# Reviewing a nanobody interface with ribosomal protein uS19m

The site on the fungal mitochondrial small ribosomal subunit protein uS19m posed a problem of mixed chemistry. Hydrophobic side chains lay among charges of both signs and stretches of exposed backbone, so a binder had to cover nonpolar surface without stranding the polar groups beside it. The structures and binding outcomes described here were all computed, not measured.

Target sequence: MQPAARLLSRSVWKGPNIVPLPIREAMTKGTPIRTNARAATILPQFVGLKFQIHNGKEYVPIEISEDMVGHKLGEFAPTRKRFSYTQTKNK

Starting nanobody: QVQLQESGGGLVQAGGSLRLSCAASGTSIRYKPMGWYRQAPGKQREWVAGILAADYALYADFVKGRFTISRDNAKNTVFLQMNSLKPEDTAVYYCNRVQYPLDDDDGPWGKGTQVTVSS

Here is the predicted structure of the unmutated complex.
């Protein structure tokens, strides 16, 4: 019980914020990985996958690059007001 | 130009095994999420298995335990080891990068490799 859970959690305490994500369901449906888990840490295996991250109002599409590993998903899905303003003002 | 060539299909009896290969050219598959897909006559292409950037493997529920996906980055090749084959596994098998239906055109597909499982 507690001792066995501690042995199993040894790998978890070394890791960042690991959140269960619906990757298999997304692959089955052929859709981007849709999630509200803005605090989830971007893992190396996510590189090249497409995500849709909720920003409080809508899902923002993002493709994971190597430079994003170690950051949080929410860093790349700002609030709708800020995102819409940036998108319309980009030159 | 990216090209994908599937091979290793054939006719086998139920319970048999096949090993599919997918040789990629024009791009490196290193660090790229790759998938195996299949299409039976009259059905839509469906995802079978995927191998992610850190060689993390995922399988559709219907194939769990029977198939194993793997990658050899030096050969730029993805494999699908298929064991305990069933007649319902009969299909043309394709490999590709993980596909998303964002557009109608999802990039180049190979010709596929036919797998036929007789009872």
């Amino acid at each position: 019980m507690q001792p066995a859970a501690r042995l199993l959690s040894r790998s978890v305490w070394k890791g960042p914020n690991i959140v269960p994500l619906p990757i298999r369901e997304a692959m089955t449906k052929g859709t981007p990985i849709r999630t509200n888990a803005r605090a989830a840490t971007i893992l190396p295996q996510f590189v090249g996958l497409k995500f849709q991250i909720h920003n409080g109002k809508e899902y923002v599409p993002i493709e994971i690059s190597e430079d994003m590993v170690g950051h949080k998903l929410g860093e790349f899905a700002p609030t709708r007001k800020r995102f819409s303003y940036t998108q319309t003002k980009n030159k | 130009q990216v090209q994908l060539q599937e091979s290793g299909g054939g006719l086998v009896q139920a319970g048999g095994s096949l090993r599919l290969s997918c040789a990629a050219s024009g791009t490196s598959i290193r660090y790229k999420p790759m998938g195996w897909y299949r299409q039976a006559p009259g059905k839509q292409r469906e995802w079978v298995a995927g191998i992610l950037a850190a060689d993390y493997a995922l399988y559709a529920d219907f194939v769990k335990g029977r198939f194993t996906i793997s990658r050899d980055n030096a050969k730029n090749t993805v494999f699908l080891q298929m064991n305990s084959l069933k007649p319902e596994d009969t299909a043309v098998y394709y490999c590709n990068r993980v596909q998303y239906p964002l557009d109608d055109d999802d990039g180049p597909w190979g010709k596929g490799t036919q797998v036929t499982v007789s009872s």

Residues are numbered sequentially along each chain, without an antibody numbering scheme. Each candidate was built from and compared with the template, meaning the best design up to that point. Replacements always refer to the binder.

## 1. Y100L

Judged against the template, Y100L conferred greatly diminished predicted binding. In CDR3, Y100 had lain against target T31, P32 and K50 and hydrogen-bonded to the K50 backbone. With leucine, the model could not place the binder reliably. Leucine lacks both the broad ring and the hydroxyl, and either loss may have mattered.

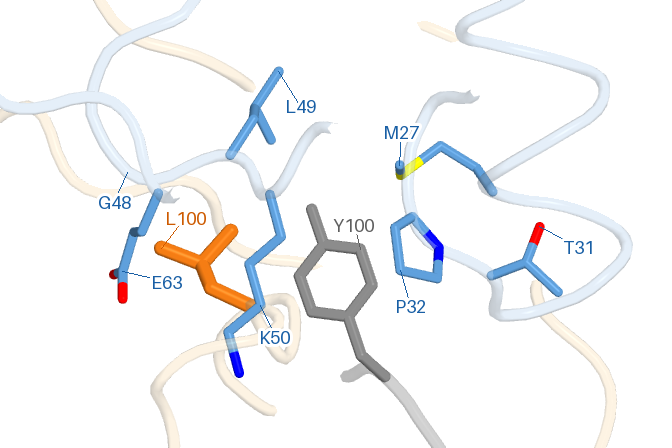
Y100L laid onto the earlier pose near target T31, P32 and K50, with the old side chain gray, the new one orange and target residues blue. Only one of the repeated predictions is pictured each time, with dashes for its possible hydrogen bonds; the discussion ignores those that don't recur across predictions.

## 2. L52W, P101E and L102A

According to the structural model, L52W, P101E and L102A together decreased binding sharply. L52 in CDR2 had contacted target Q45 and L49, P101 had rested on target G30, and L102 had no stable partner. No dependable complex emerged. The bulky tryptophan or a loosened CDR3 could have been responsible, but the replacements were not separated.

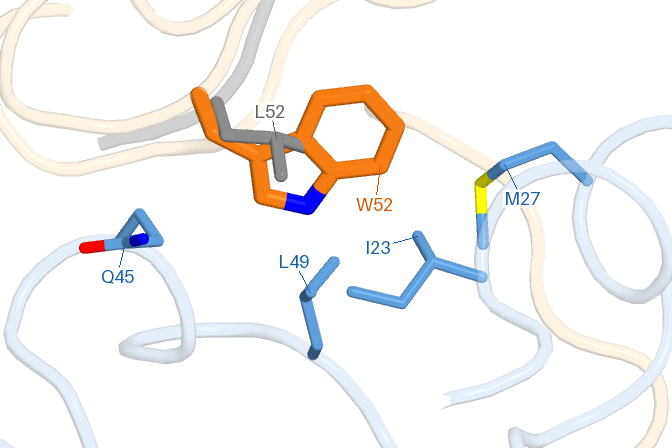
L52W laid onto the earlier pose near target I23, M27, Q45 and L49.

## 3. L102Y

The model suggested that L102Y left affinity about where it was. Neither leucine nor tyrosine at this CDR3 position held a lasting contact with the target, so the added ring apparently had nothing to engage. The template kept L102.

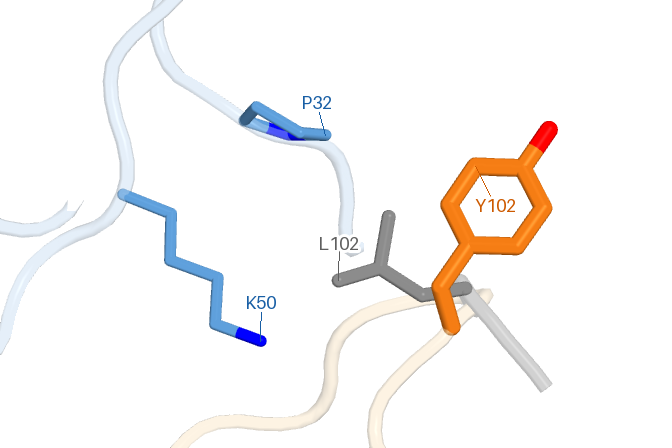
L102Y with target P32 and K50.

## 4. P33S, V98F and L102R

With P33S, V98F and L102R, the binder was expected to bind much less strongly, and its placement became uncertain. P33 in CDR1 had covered target G48 and L49, while V98 in CDR3 had met target M27. Serine offered less nonpolar surface, phenylalanine needed more room, and arginine put a positive charge near target K50. Any of these might have contributed.

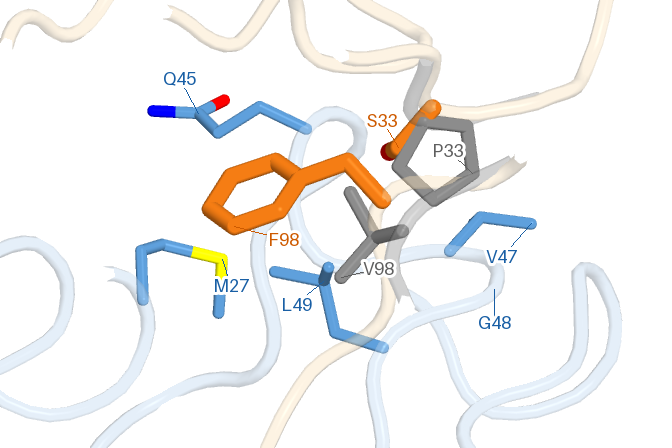
P33S and V98F laid onto the earlier pose near target M27, G48 and L49.

## 5. A53E

The prediction for A53E was a severe weakening of binding. The small CDR2 alanine had sat against target Q45, and glutamate yielded no trustworthy binding geometry. A longer, charged side chain plausibly crowded this spot or was repelled by nearby target E66.

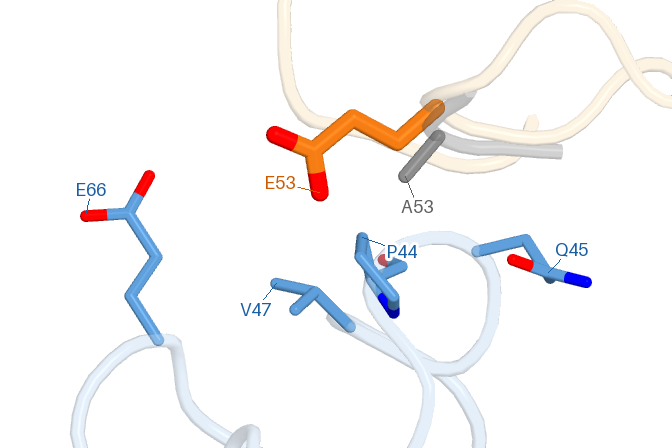
A53E laid onto the earlier pose near target P44, Q45, V47 and E66.

## 6. I51V

The I51V candidate was predicted to bind better and became the template. Neither side chain at this CDR2 position steadily touched the target, but the backbone of binder Y59 gained a hydrogen bond to target R24. Removing one methylene group may have let CDR2 settle differently, which would make the benefit indirect.

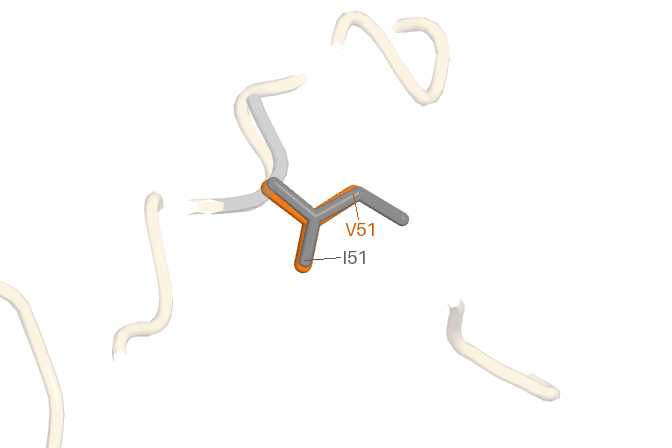
I51V, with no target residue close enough to be drawn.

## 7. L58Y and Y59D

Against the new template, L58Y and Y59D conferred improved predicted binding, and both were carried forward. L58 in CDR2 had contacted target I23 and M27, and the larger tyrosine reached R24 as well. D59 kept the backbone hydrogen bond to R24, and its negative charge may have suited that arginine.

Elsewhere, binder L52 gained contact with target I23 and binder R97 formed a salt bridge with target E63, while V98 left target M27. The gain belonged to the pair, since neither replacement was made alone.

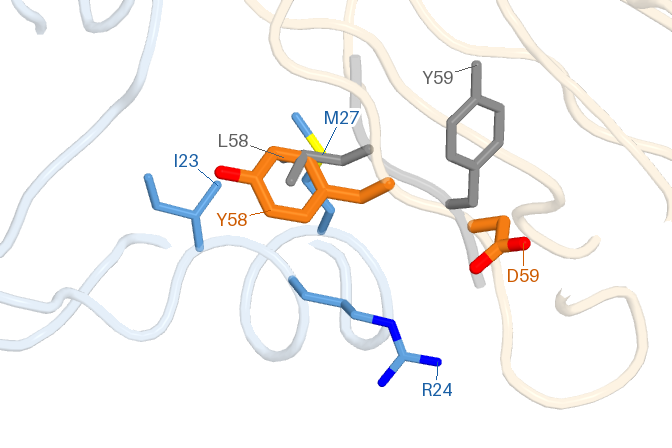
L58Y and Y59D with target I23, R24 and M27.

## 8. Q99Y

In the structural model, Q99Y decreased binding, so it was set aside. Glutamine and tyrosine at this CDR3 position both only grazed target G30. The contacts did not explain the decline.

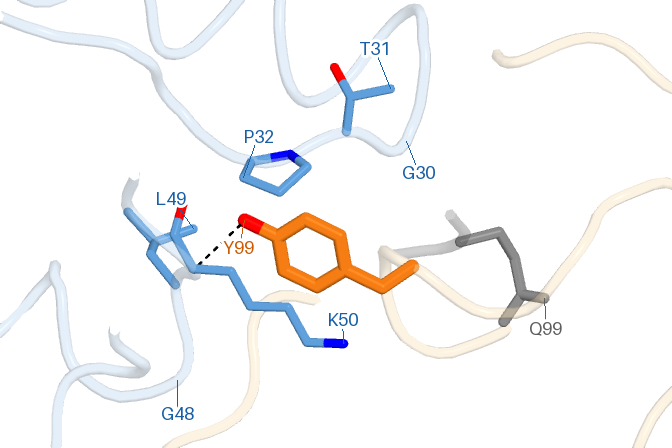
Q99Y near target G30, T31 and P32, with the old binder laid onto the new pose.

## 9. P101S

P101S left modelled affinity lower than before. Serine gave up the proline's contact with target G30, and binder A53 lost target Q45, although V98 regained target M27. The proline ring may have both fitted against the glycine and stiffened CDR3 next to Y100, so it stayed in the template.

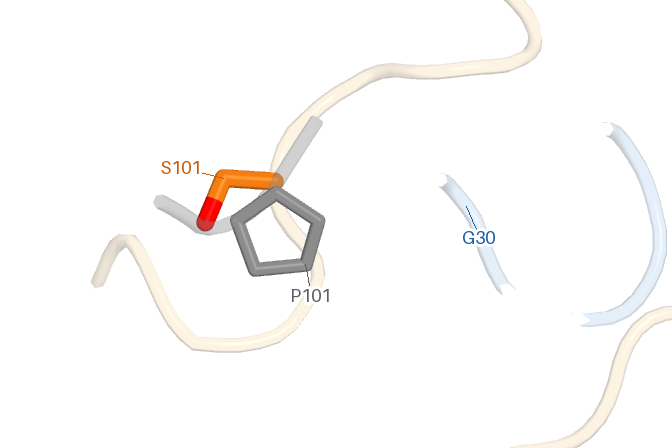
P101S beside target G30.

## 10. Y31F and Y100F

Carrying Y31F and Y100F, the binder was expected to bind far less strongly. F31 in CDR1 preserved the contacts with target V47 and E66. F100 spread onto target A26, G30 and L49, and its own backbone hydrogen-bonded to K50, but it had no hydroxyl to offer the K50 backbone.

Binder P101 also lost target G30, and binder D103 lost its salt bridge with target K50. Wider nonpolar contact apparently could not make up for this rearrangement, though Y100F was not tested alone.

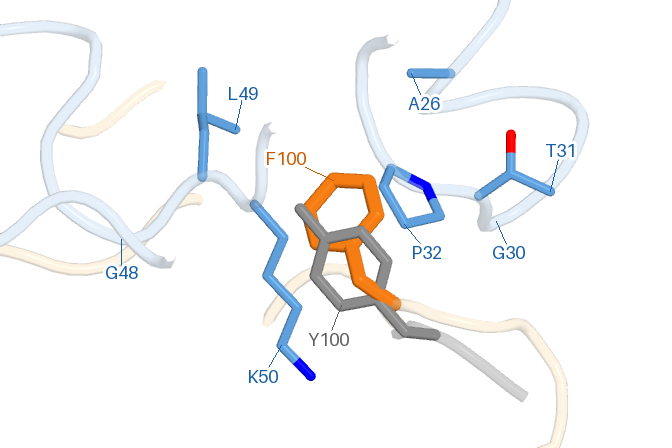
Y100F among target A26, G30, T31, P32, L49 and K50.

## 11. Y31F, Y56F and D59N

The prediction for Y31F, Y56F and D59N was essentially unchanged binding, and none was adopted here. F31 retained target E66 but lost V47, and F56 in CDR2 met target Q45 as tyrosine had. N59 only brushed target R24, without the hydrogen bond. Framework W47 picked up R24, while Y58 lost target M27.

Tolerance of Y31F in this setting pointed toward Y100F as the likelier cause of the previous decline.

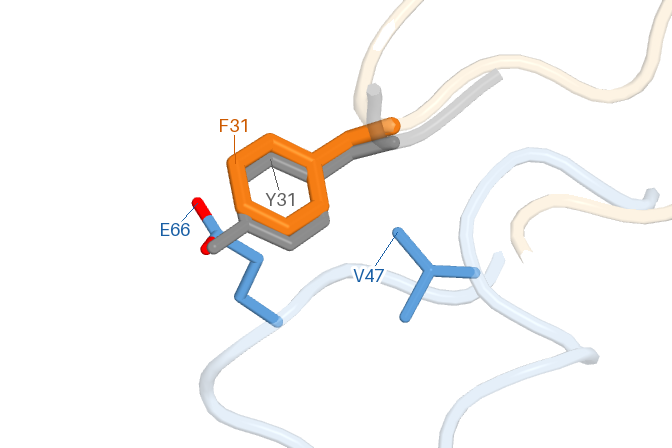
Y31F with target V47 and E66.

## 12. L52A

The L52A candidate was predicted to bind far worse and was dropped. Leucine had spanned target I23, M27, Q45 and L49, whereas alanine reached only Q45. The binder shifted on the target, and its A53 and A54 both lost Q45. A lone methyl group was perhaps too little to keep this part of CDR2 seated.

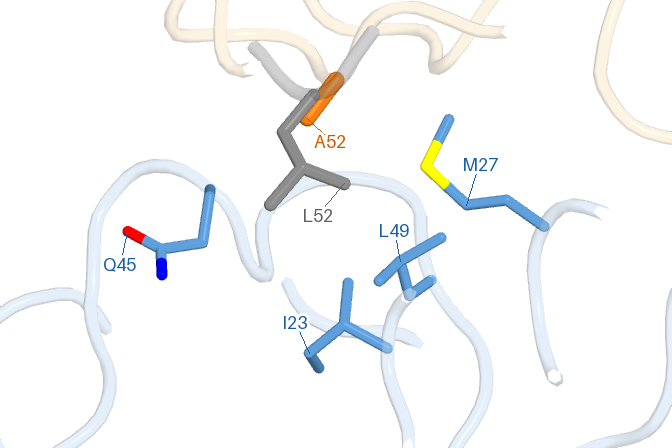
L52A with target I23, M27, Q45 and L49.

## 13. K32Q, Q99H and P101Q

Relative to the template, K32Q, Q99H and P101Q conferred much diminished predicted binding. Q32 in CDR1 made a marginal new contact with target V47, and H99 remained at the fringe of target G30. Q101 exchanged the proline's packing for hydrogen bonds to the backbone of target K29 and G30, while binder L52 lost target M27.

The new hydrogen bonds did not rescue the candidate. The result fitted a preference for proline at 101, without isolating it.

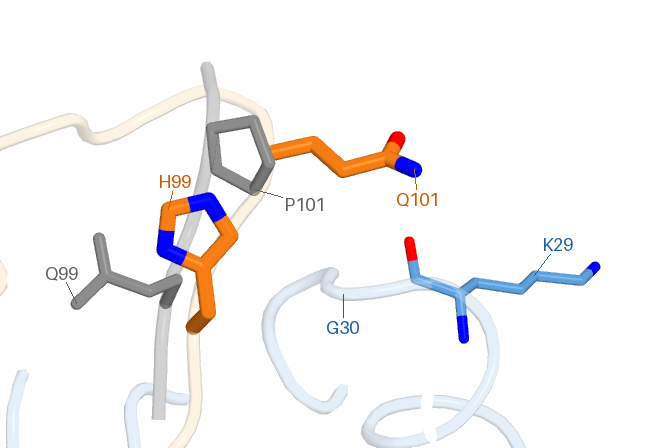
Q99H and P101Q with target K29 and G30.

## 14. Y100E and D103S

According to the model, Y100E and D103S decreased binding steeply. E100 only skimmed target G30, T31 and P32 and did not pair with K50, despite its opposite charge. S103 lost the aspartate's salt bridge to that lysine and found no other partner. Releasing both CDR3 holds on K50 probably outweighed the return of V98 to target M27.

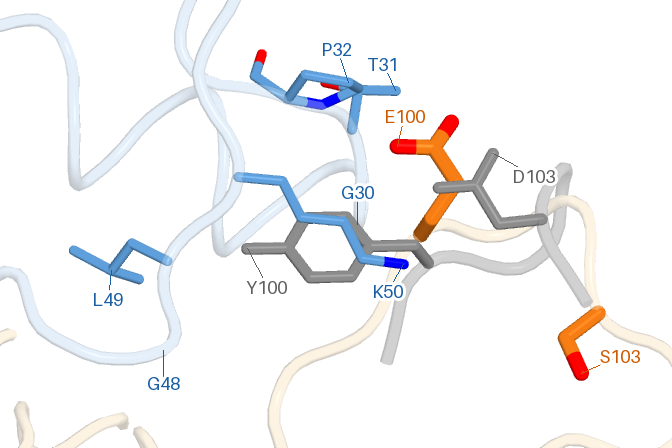
Y100E and D103S near target G30, T31, P32 and K50.

## 15. V51I and Y58L

Two reversions, V51I and Y58L, left predicted affinity lower than before. Position 51 again made no steady target contact, while L58 kept only R24 of the tyrosine's helix partners, losing I23 and M27. Binder Y31, L52 and A54 also shed contacts, although W47 and A53 gained some. The result supported keeping V51 and Y58 together.

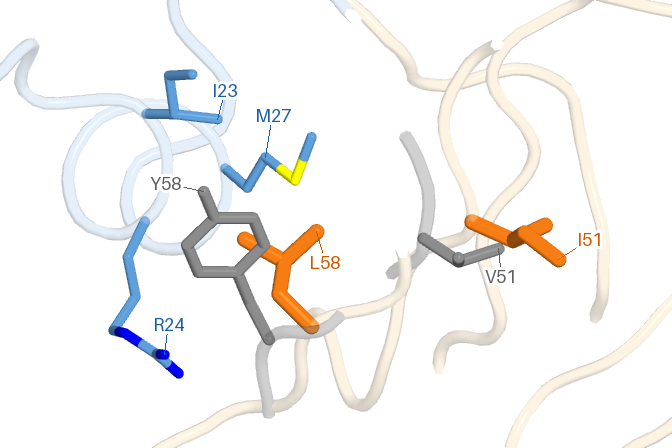
Y58L and V51I, shown with target I23, R24 and M27.

## 16. L52T, Y56F and Q99Y

With L52T, Y56F and Q99Y, the binder was expected to bind more strongly, and this candidate became the template. T52 retained only target Q45, F56 stayed on Q45, and Y99 still hardly met target G30. Around them, binder A53 moved from target Q45 to V47, A54 gained target P44, and V98 regained target M27.

Threonine lost the same partners as alanine had, so the leucine's reach was evidently not essential. Its branched side chain may have supported a reseated CDR2 where alanine could not. Q99Y had been unfavorable alone and Y56F had been part of a neutral set, so no single replacement could take the credit.

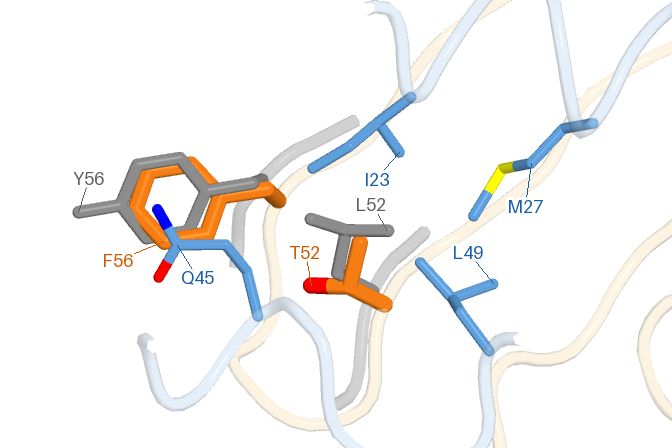
L52T and Y56F with target I23, M27, Q45 and L49.

## 17. A54E, D59Y and Y100A

The prediction for A54E, D59Y and Y100A was a drastic weakening of binding, with no reliable complex. A54 had fitted against target P44 and Q45, D59 had hydrogen-bonded to target R24 through its backbone, and Y100 had covered target G30, T31, P32 and K50. Earlier results made the loss of Y100 the leading suspect, though glutamate may also have crowded position 54.

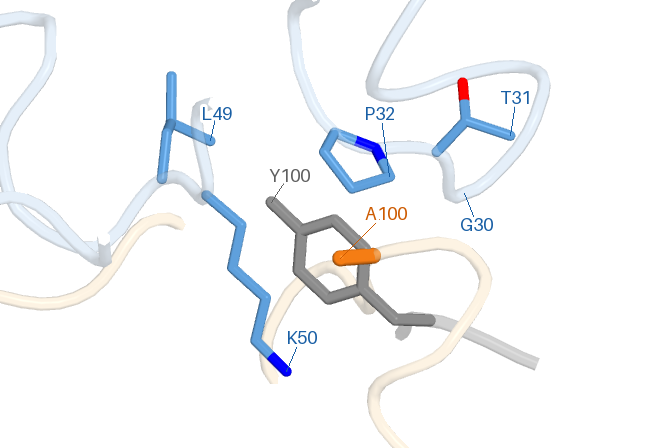
Y100A laid onto the earlier pose near target G30, T31, P32 and K50.

## What the target wanted from a binder

Candidate 16 was the best overall, carrying I51V, L52T, Y56F, L58Y, Y59D and Q99Y. Its interface was modelled with confidence, and its predicted binding was far better than that of the starting nanobody.

Final nanobody: QVQLQESGGGLVQAGGSLRLSCAASGTSIRYKPMGWYRQAPGKQREWVAGVTAADFAYDADFVKGRFTISRDNAKNTVFLQMNSLKPEDTAVYYCNRVYYPLDDDDGPWGKGTQVTVSS

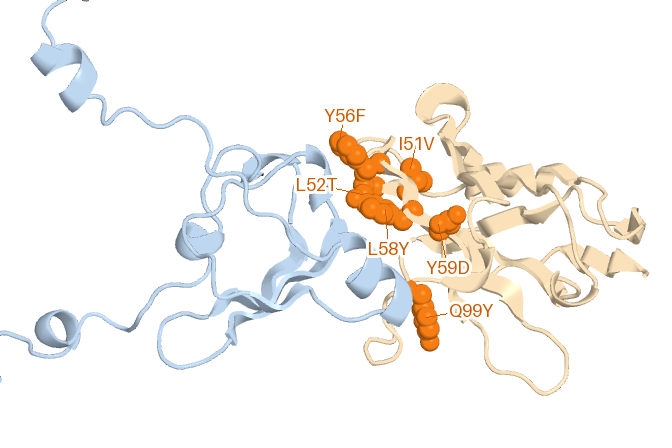
The final complex, with the target pale blue, the binder pale orange and side chains that differ from the start as orange spheres.

The predictions favored tyrosine at binder position 100, with a ring against the target's G30–P32 loop and a hydrogen bond to the K50 backbone. Proline was preferred at 101. On either side, binder R97 and D103 supplied opposite charges to target E63 and K50.

Along the target's I23–T28 helix, the favored design placed the aromatic W47 and Y58, with V98 against M27 and V51 supporting CDR2 indirectly. Target R24 was held by the binder's D61 carboxylate and the backbone at 59. The target's P44–L49 stretch was met by compact residues, namely P33, T52, A53 and A54, flanked by rings at 31 and 56.

The predictions argued against leucine at 100, serine at 101, glutamate at 53 and alanine at 52. Every other candidate that replaced Y100 or P101 also fared badly, although those carried several changes. Extra contacts did not guarantee better predicted binding, and the replacements at 52 and 99 were best retained in the combination in which they succeeded.